# Substitutions in a minibinder directed at prefoldin subunit 2

The target was prefoldin subunit 2 from Saprolegniaceae.

Target sequence: MAEAQLNEQQVIATYKGMRNEVRQLAEKHAELELELHEHQRVADTLKGYDGSRRAFRMVGGVLVERTVAEVLPAVASNAEGIQKLIVQVADLLKQKEAAANAWQAQYNIRSQ

Starting binder sequence: SSSSAKADVLELIRFFKSLAERRAKVPANRKKYEAAREGFEELEKALDGVDPDDPAAIEKIFKALEKVATVFGDNSTVVMDNDRQ

The two are predicted to dock like this:
Amino acid sequence: MAEAQLNEQQVIATYKGMRNEVRQLAEKHAELELELHEHQRVADTLKGYDGSRRAFRMVGGVLVERTVAEVLPAVASNAEGIQKLIVQVADLLKQKEAAANAWQAQYNIRSQ
Amino acid sequence: SSSSAKADVLELIRFFKSLAERRAKVPANRKKYEAAREGFEELEKALDGVDPDDPAAIEKIFKALEKVATVFGDNSTVVMDNDRQ
């Protein structure tokens, strides 16, 4: 029942799992940054159109006709949402990096 | 000149086909977006043979277009070209 003591193999495996999670979060963060940039570019492009310009937007699997005036606030809102996700992922990444560093220090794991 | 339903559907198909081509350049998503591009290409060919005055046939292609375009997710936006000659 009681598995009270981690052996060296378990300590290293846990550390590798922590580093893998850190890497995945860093990749997610980079992907969100690219998505934010794309949304910002789209919003900038839409600002150059007359507000009455026709547009189609995907909502729940249906393409619905809109105008640029209707779509621009939605694109801006999406960009804000992505920015909030970036903050959340950055905070979680910082947490997971600190946890991995503490584990490394606690068990004196040497990087090669 | 003014837009017709067939012209609108064609413009949407071409936009999404181009988008799928660009997104297929990212290796992690290549298979998904190559399949989508092929779907849009088939719809473009099918639409070419459709009578512009046959709204049921145009609607059928529009519904198929919607289905393929779901690979891009909600909030995808296509600005239409109002300038027709």

All structures and outcomes described here were computed predictions, not laboratory measurements.

(1) E66D/D74W greatly weakened predicted binding relative to the starting design, which served as the first baseline. Binder E66, in the third helix, had rested against target V62 and L63 and hydrogen-bonded to the L63 backbone. Binder D74, in the following loop, had touched target V59 and hydrogen-bonded to the backbone of G60 and G61. The variant could not be placed reliably on the target, so its contacts were unknown. A bulky indole would be a poor substitute for a small carboxylate at a glycine turn, but this variant alone could not separate the two substitutions. The pair was discarded.

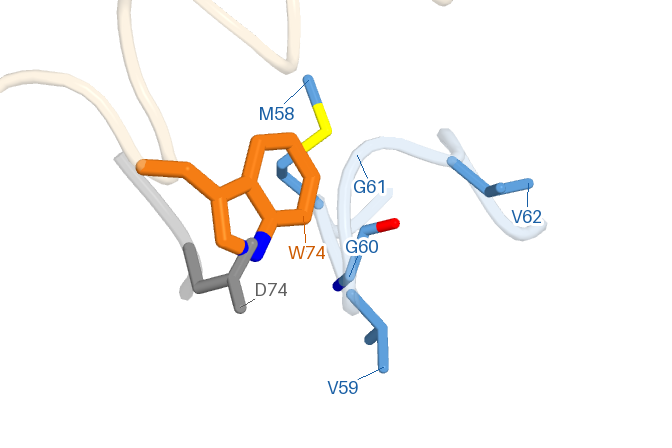
Binder D74W, overlaid on the baseline pose beside target M58, V59, G60, G61 and V62, with the old side chain in gray, the new one in orange and target residues in blue. Each close-up shows one of several predicted models, with close polar atoms joined by dashes; the discussion ignores those that don't recur across predictions.

(2) The predicted effect of L12Y/E66M on target engagement was a large reduction. In the baseline, L12 in the binder's first helix lay against target F56, while binder E66 engaged target V62 and L63. No dependable bound arrangement emerged for the variant. Tyrosine may have been too large for the space beside F56, and methionine lacks the carboxylate suited to bonding with the target backbone. Either or both could have been responsible, and neither was kept.

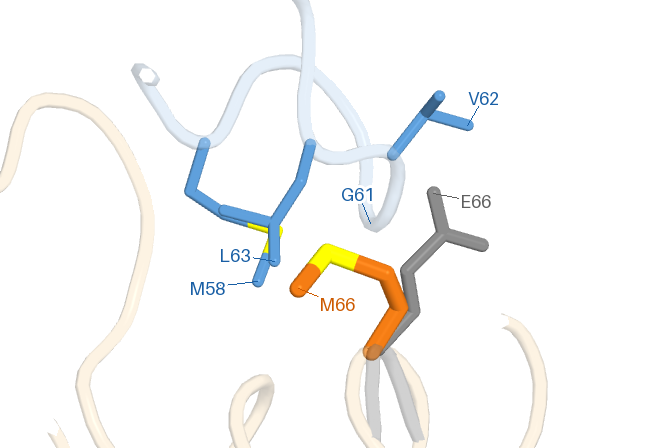
Binder E66M, overlaid on the baseline pose near target M58, G61, V62 and L63.

(3) The D8Q variant was expected to bind less tightly than the baseline. D8, in the binder's first helix, had formed a salt bridge with target R54, whereas the neutral glutamine lay against target F56. Elsewhere, binder F62 lost its contact with F56, and binder T77 gained contacts with target V42 and V75. The new packing apparently did not make up for the loss of a charge pair and an aromatic contact, and D8 was retained.

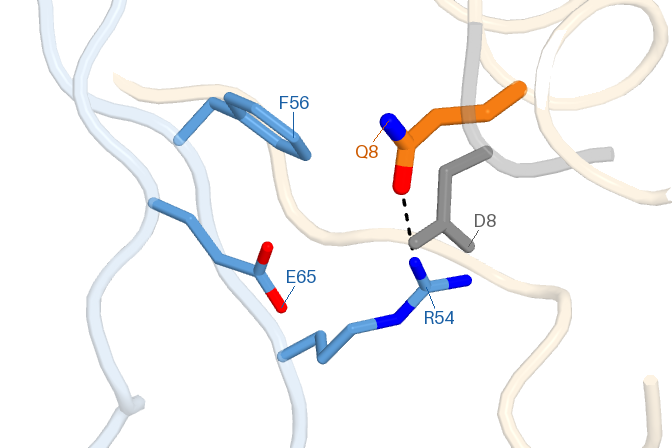
Binder D8Q with target R54, F56 and E65.

(4) Relative to the baseline, F16G/N75L made the modelled interaction much weaker. F16, in the binder's first helix, had covered target L63. N75, in the binder's strand, had hydrogen-bonded to target R57 and paired with the backbone of M58. The variant's position on the target was too uncertain for new contacts to be assigned. Glycine removes a hydrophobic ring and tends to destabilize helices, while leucine cannot form side-chain hydrogen bonds, so both were plausible causes. The baseline stayed as it was.

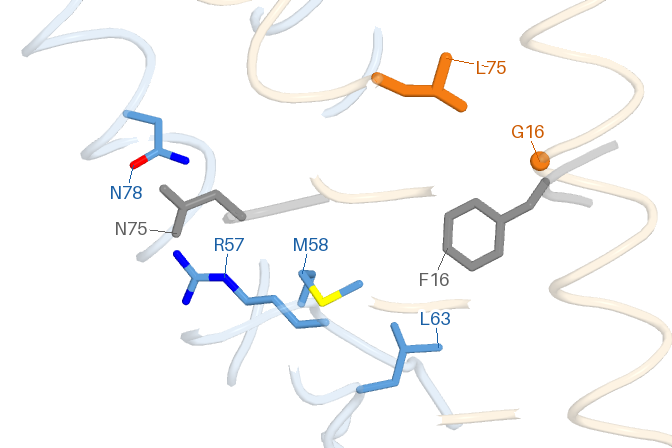
Binder F16G and N75L, overlaid on the baseline pose with target R57, M58, L63 and N78.

(5) Benchmarked against the baseline, the L65V variant ranked about equally for predicted binding. L65, in the binder's third helix, had packed against target L63, which the shorter valine only grazed. This contact therefore seemed to contribute little, perhaps because binder F16, F62 and E66 also surrounded L63. The substitution was not adopted.

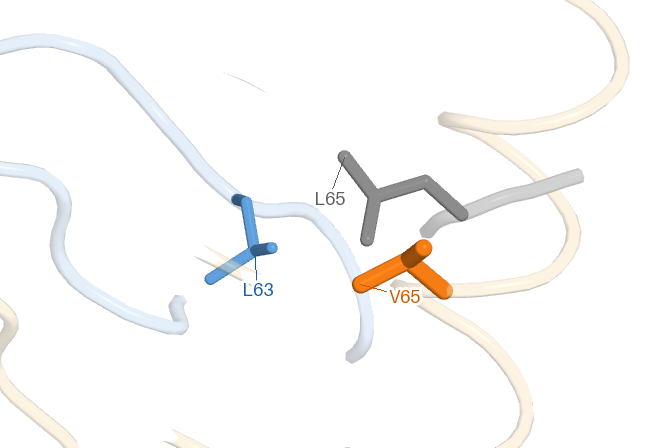
Binder L65V beside target L63.

(6) E66F/V79W sharply weakened computed binding to the target. Binder V79, at the end of the strand, had lain against target Y49, and binder E66 had supplied its hydrogen bond to the backbone of target L63. With two large aromatic residues in their places, no credible docking was obtained. Loss of the hydrogen bond and crowding beside the strand were both reasonable explanations, but their effects could not be told apart. The variant was set aside.

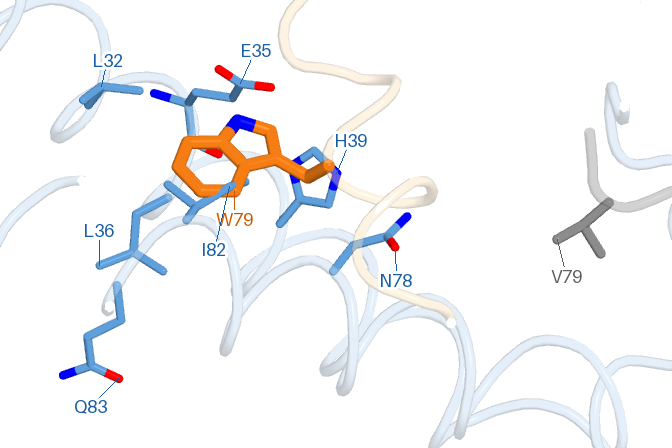
Binder V79W, with the variant overlaid on the baseline pose and target L32, E35, L36, H39, N78, I82 and Q83 drawn.

(7) With E66D alone, predicted target engagement was comparable to the baseline. The shorter aspartate no longer packed against target L63, but it kept the hydrogen bond to that residue's backbone and the contact with V62. Binder D74 also gained a contact with target M58. A carboxylate of either length thus appeared sufficient at binder position 66, which pointed to D74W, alone or in combination, as the likely source of the loss in variant 1. E66 remained in the baseline.

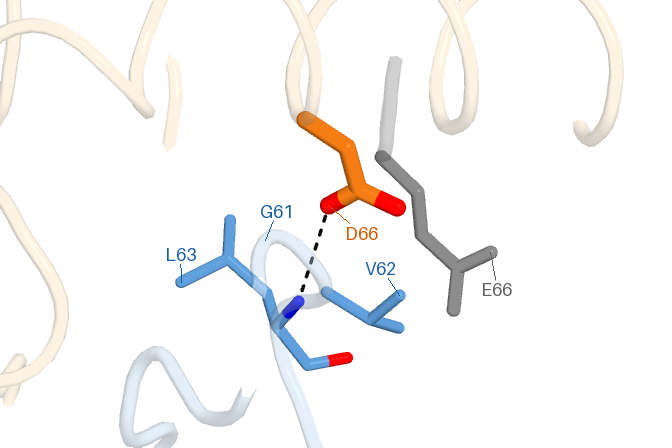
Binder E66D with target G61, V62 and L63.

(8) The N75G/S76I variant was predicted to bind more tightly than the baseline. Both positions lay in the binder's strand, and both kept their backbone pairing with target M58. G75 hydrogen-bonded to target R57 through its backbone, and I76 added side-chain packing against M58. Nearby, binder D74 gained contacts with target M58 and G60, and binder T77 formed a hydrogen bond to R57, although binder L65 lost contact with target L63. Isoleucine favors strands and offers methionine a hydrophobic partner, and glycine may have let the strand settle closer, but neither was tested alone. Both were carried forward as the new baseline.

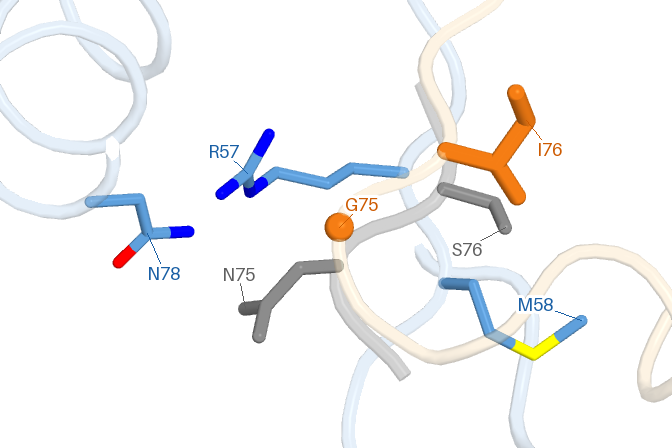
Binder N75G and S76I with target R57, M58 and N78.

(9) Relative to this baseline, T70S/D74L made the predicted interaction weaker. T70, in the binder's third helix, had only brushed target M58 and G61, and serine still brushed M58. The change in the binder loop was larger: L74 made no persistent contact, where D74 had packed against target M58, V59 and G60 and bonded to the backbone of G60 and G61. Binder G75 also lost its hydrogen bonds, and I76 its packing on target M58, although binder L65 regained target L63. These contacts suggested that removing the aspartate loosened the start of the strand, without excluding a contribution from T70S. Neither substitution was kept.

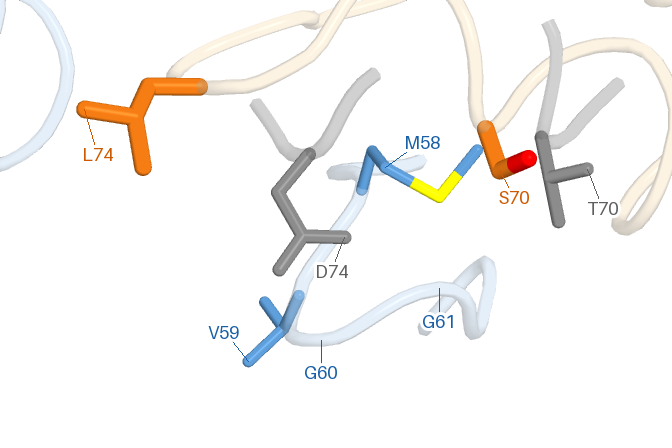
Binder T70S and D74L with target M58, V59, G60 and G61.

(10) The V26L variant ranked about level with the baseline for computed binding. Neither valine nor leucine at this binder loop position made a lasting contact with the target, consistent with the neutral result. Binder L65 again touched target L63, with no evident benefit, and V26 was retained.

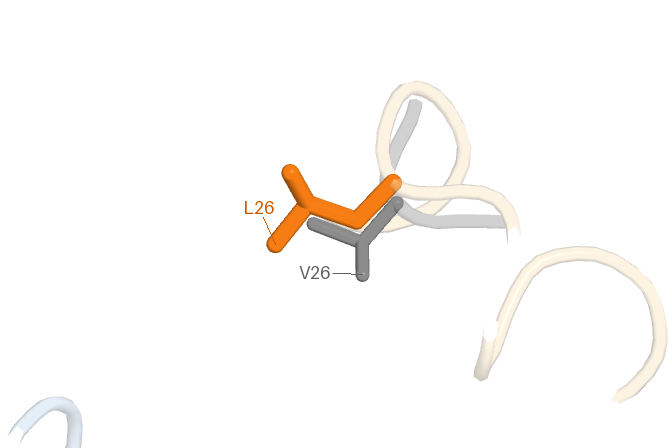
Binder V26L, with no target residue near enough to be drawn.

(11) I76Y/V79L weakened predicted binding. In the binder's strand, Y76 preserved the backbone pairing with target M58 but lost the side-chain packing that isoleucine had provided. Binder L79 still reached target Y49, but no longer V68, which valine touched in this baseline. The contact between binder L65 and target L63 returned. Both larger side chains thus had fewer packing partners, suggesting that shape mattered more than bulk along the strand, although the loss could not be assigned to either one. The pair was rejected.

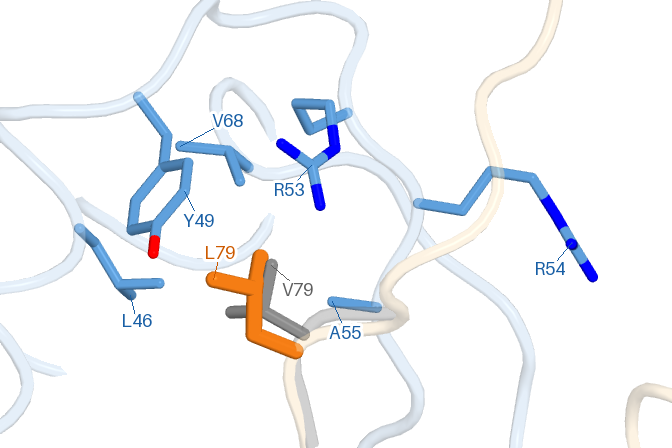
Binder V79L with target L46, Y49, R53, R54, A55 and V68.

(12) A28S left modelled target engagement close to that of the baseline. This position in the binder's second helix made no stable contact with the target before or after the change. A salt bridge between binder R23 and target E38 disappeared without an apparent penalty, suggesting that it contributed little in this setting. The substitution was not carried forward.

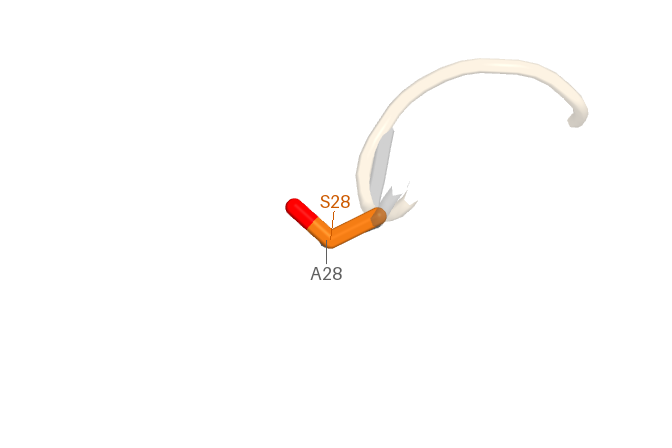
Binder A28S, with the baseline binder overlaid on the variant's pose and no target residue close enough to show.

(13) The G75K variant was expected to bind less tightly than the baseline. Binder G75 had made backbone hydrogen bonds to target R57 and M58. Lysine instead bonded through its backbone to target H39 and lay against H39, N78 and I82. Binder D74 lost its packing on target M58 and G60, and binder I76 its packing on M58, while binder L65 regained target L63. The long side chain seemed to draw this segment toward the target's helices at the expense of strand pairing. G75 was kept.

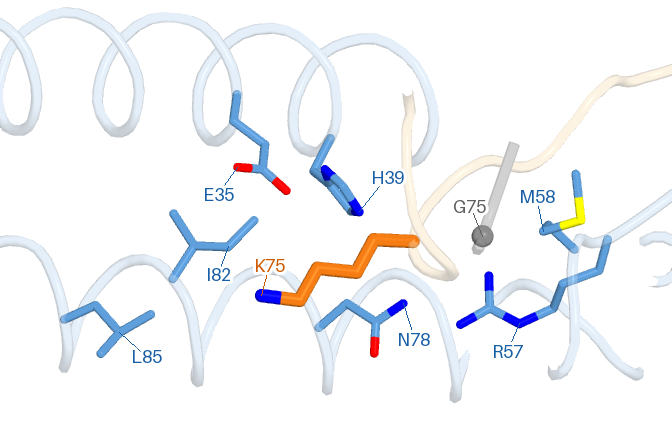
Binder G75K with target E35, H39, R57, M58, N78, I82 and L85.

(14) Compared with the baseline, D74V made the computed interaction weaker. Valine in this binder loop only skimmed target M58 and could not replace the aspartate's hydrogen bonds to G60 and G61. As in variant 9, binder G75 lost its bonds to target R57 and M58, and binder L65 recovered its contact with target L63. This single substitution supported the inference that the carboxylate anchored the loop to the target's glycine turn and helped align the adjoining strand. The baseline was unchanged.

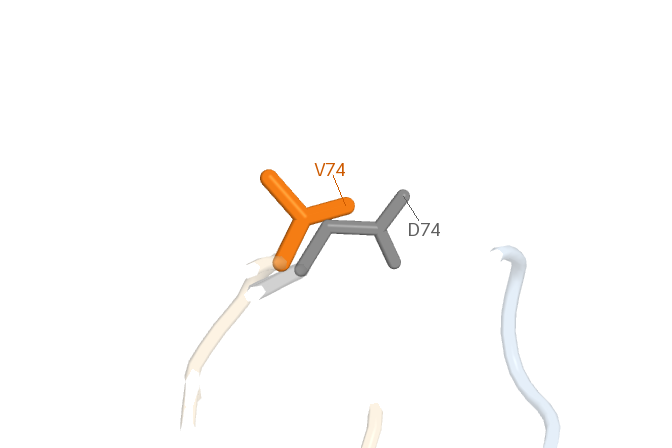
Binder D74V, with the baseline binder overlaid on the variant's pose and no target residue within drawing distance.

(15) Benchmarked against the baseline, the M80W variant ranked far lower for predicted binding. Binder M80, just beyond the strand, had made backbone hydrogen bonds to target R53 and R54 and packed against R54, A55 and F56. Tryptophan kept only the F56 contact. Binder V79 also lost target V68, and binder D74 its packing on target M58 and G60. New contacts from binder L19, N29 and L65 to target E38, E31 and L63, respectively, did not compensate. The rigid indole probably could not fit where the flexible methionine lay, and so displaced the backbone. M80 was retained.

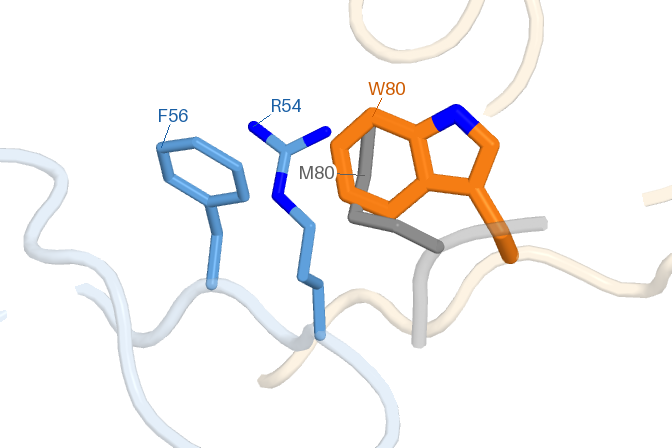
Binder M80W with target R54 and F56, the baseline binder overlaid on the variant's pose.

(16) V79P greatly strengthened predicted binding. Binder V79 had touched target Y49 and V68, whereas proline kept Y49 and nestled against V42, T45 and L46 on a target helix. In the binder's first helix, L19 gained packing on target E38, and R23 on target E35 and E38. Binder D74 gave up its packing on target M58 and G60, as did binder I76 on M58. Proline often disrupts strands because it lacks an amide hydrogen, but here the backbone pairing came from the flanking V78 and M80. Its ring may therefore have filled a largely hydrophobic patch and stiffened the chain without sacrificing a bond to the target. The substitution was adopted.

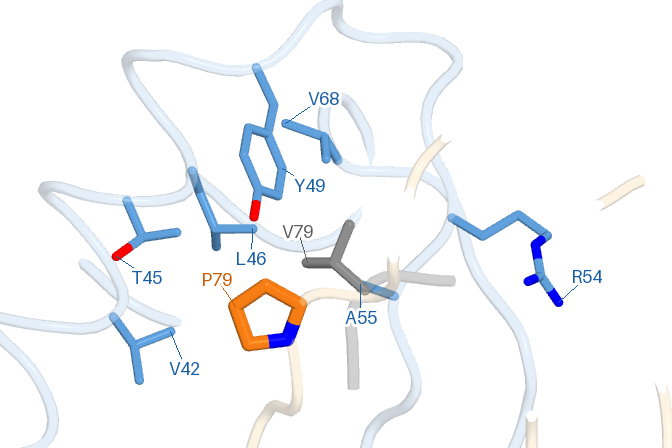
Binder V79P with target V42, T45, L46, Y49, R54, A55 and V68.

The best design overall carried N75G/S76I/V79P. Its interface was modelled with confidence, and its predicted binding was far better than that of the starting design.

Final binder sequence: SSSSAKADVLELIRFFKSLAERRAKVPANRKKYEAAREGFEELEKALDGVDPDDPAAIEKIFKALEKVATVFGDGITVPMDNDRQ

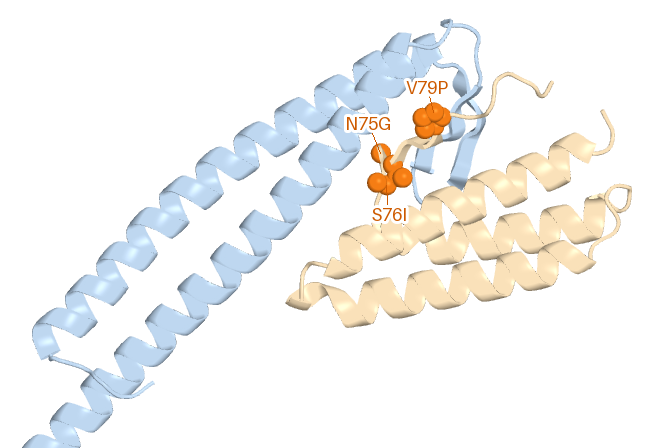
The whole final complex, with the target in pale blue, the binder in pale orange and the substitutions N75G, S76I and V79P as orange spheres.

The predictions favored a binder that paired its backbone with the target strand from R54 to M58, using binder positions 75, 76, 78 and 80. The preferred side chains along this segment were aspartate at 74 to hold the target's glycine turn, glycine and isoleucine together at 75 and 76, proline at 79 against target V42, T45, L46 and Y49, and flexible methionine at 80. Binder T77 added packing and a hydrogen bond to target R57, but was never varied.

From the binder's helices, the favored arrangement placed an acidic residue at 8 opposite target R54 and either glutamate or aspartate at 66 against the backbone of target L63. Hydrophobic L12, F16 and F62 covered target F56 and L63, although their individual contributions were not isolated. Binder L19, R23 and V26 also met the target helix spanning A30 to E38 in the final model, while close packing from binder L65 appeared dispensable. The predictions disfavored neutralizing binder D8, placing hydrophobic residues at 74, and introducing lysine at 75 or tryptophan at 80. Every variant that brought a new aromatic residue into the interface fared worse, though most carried a second substitution, and added contacts did not rescue predicted binding in any variant that lost backbone pairing.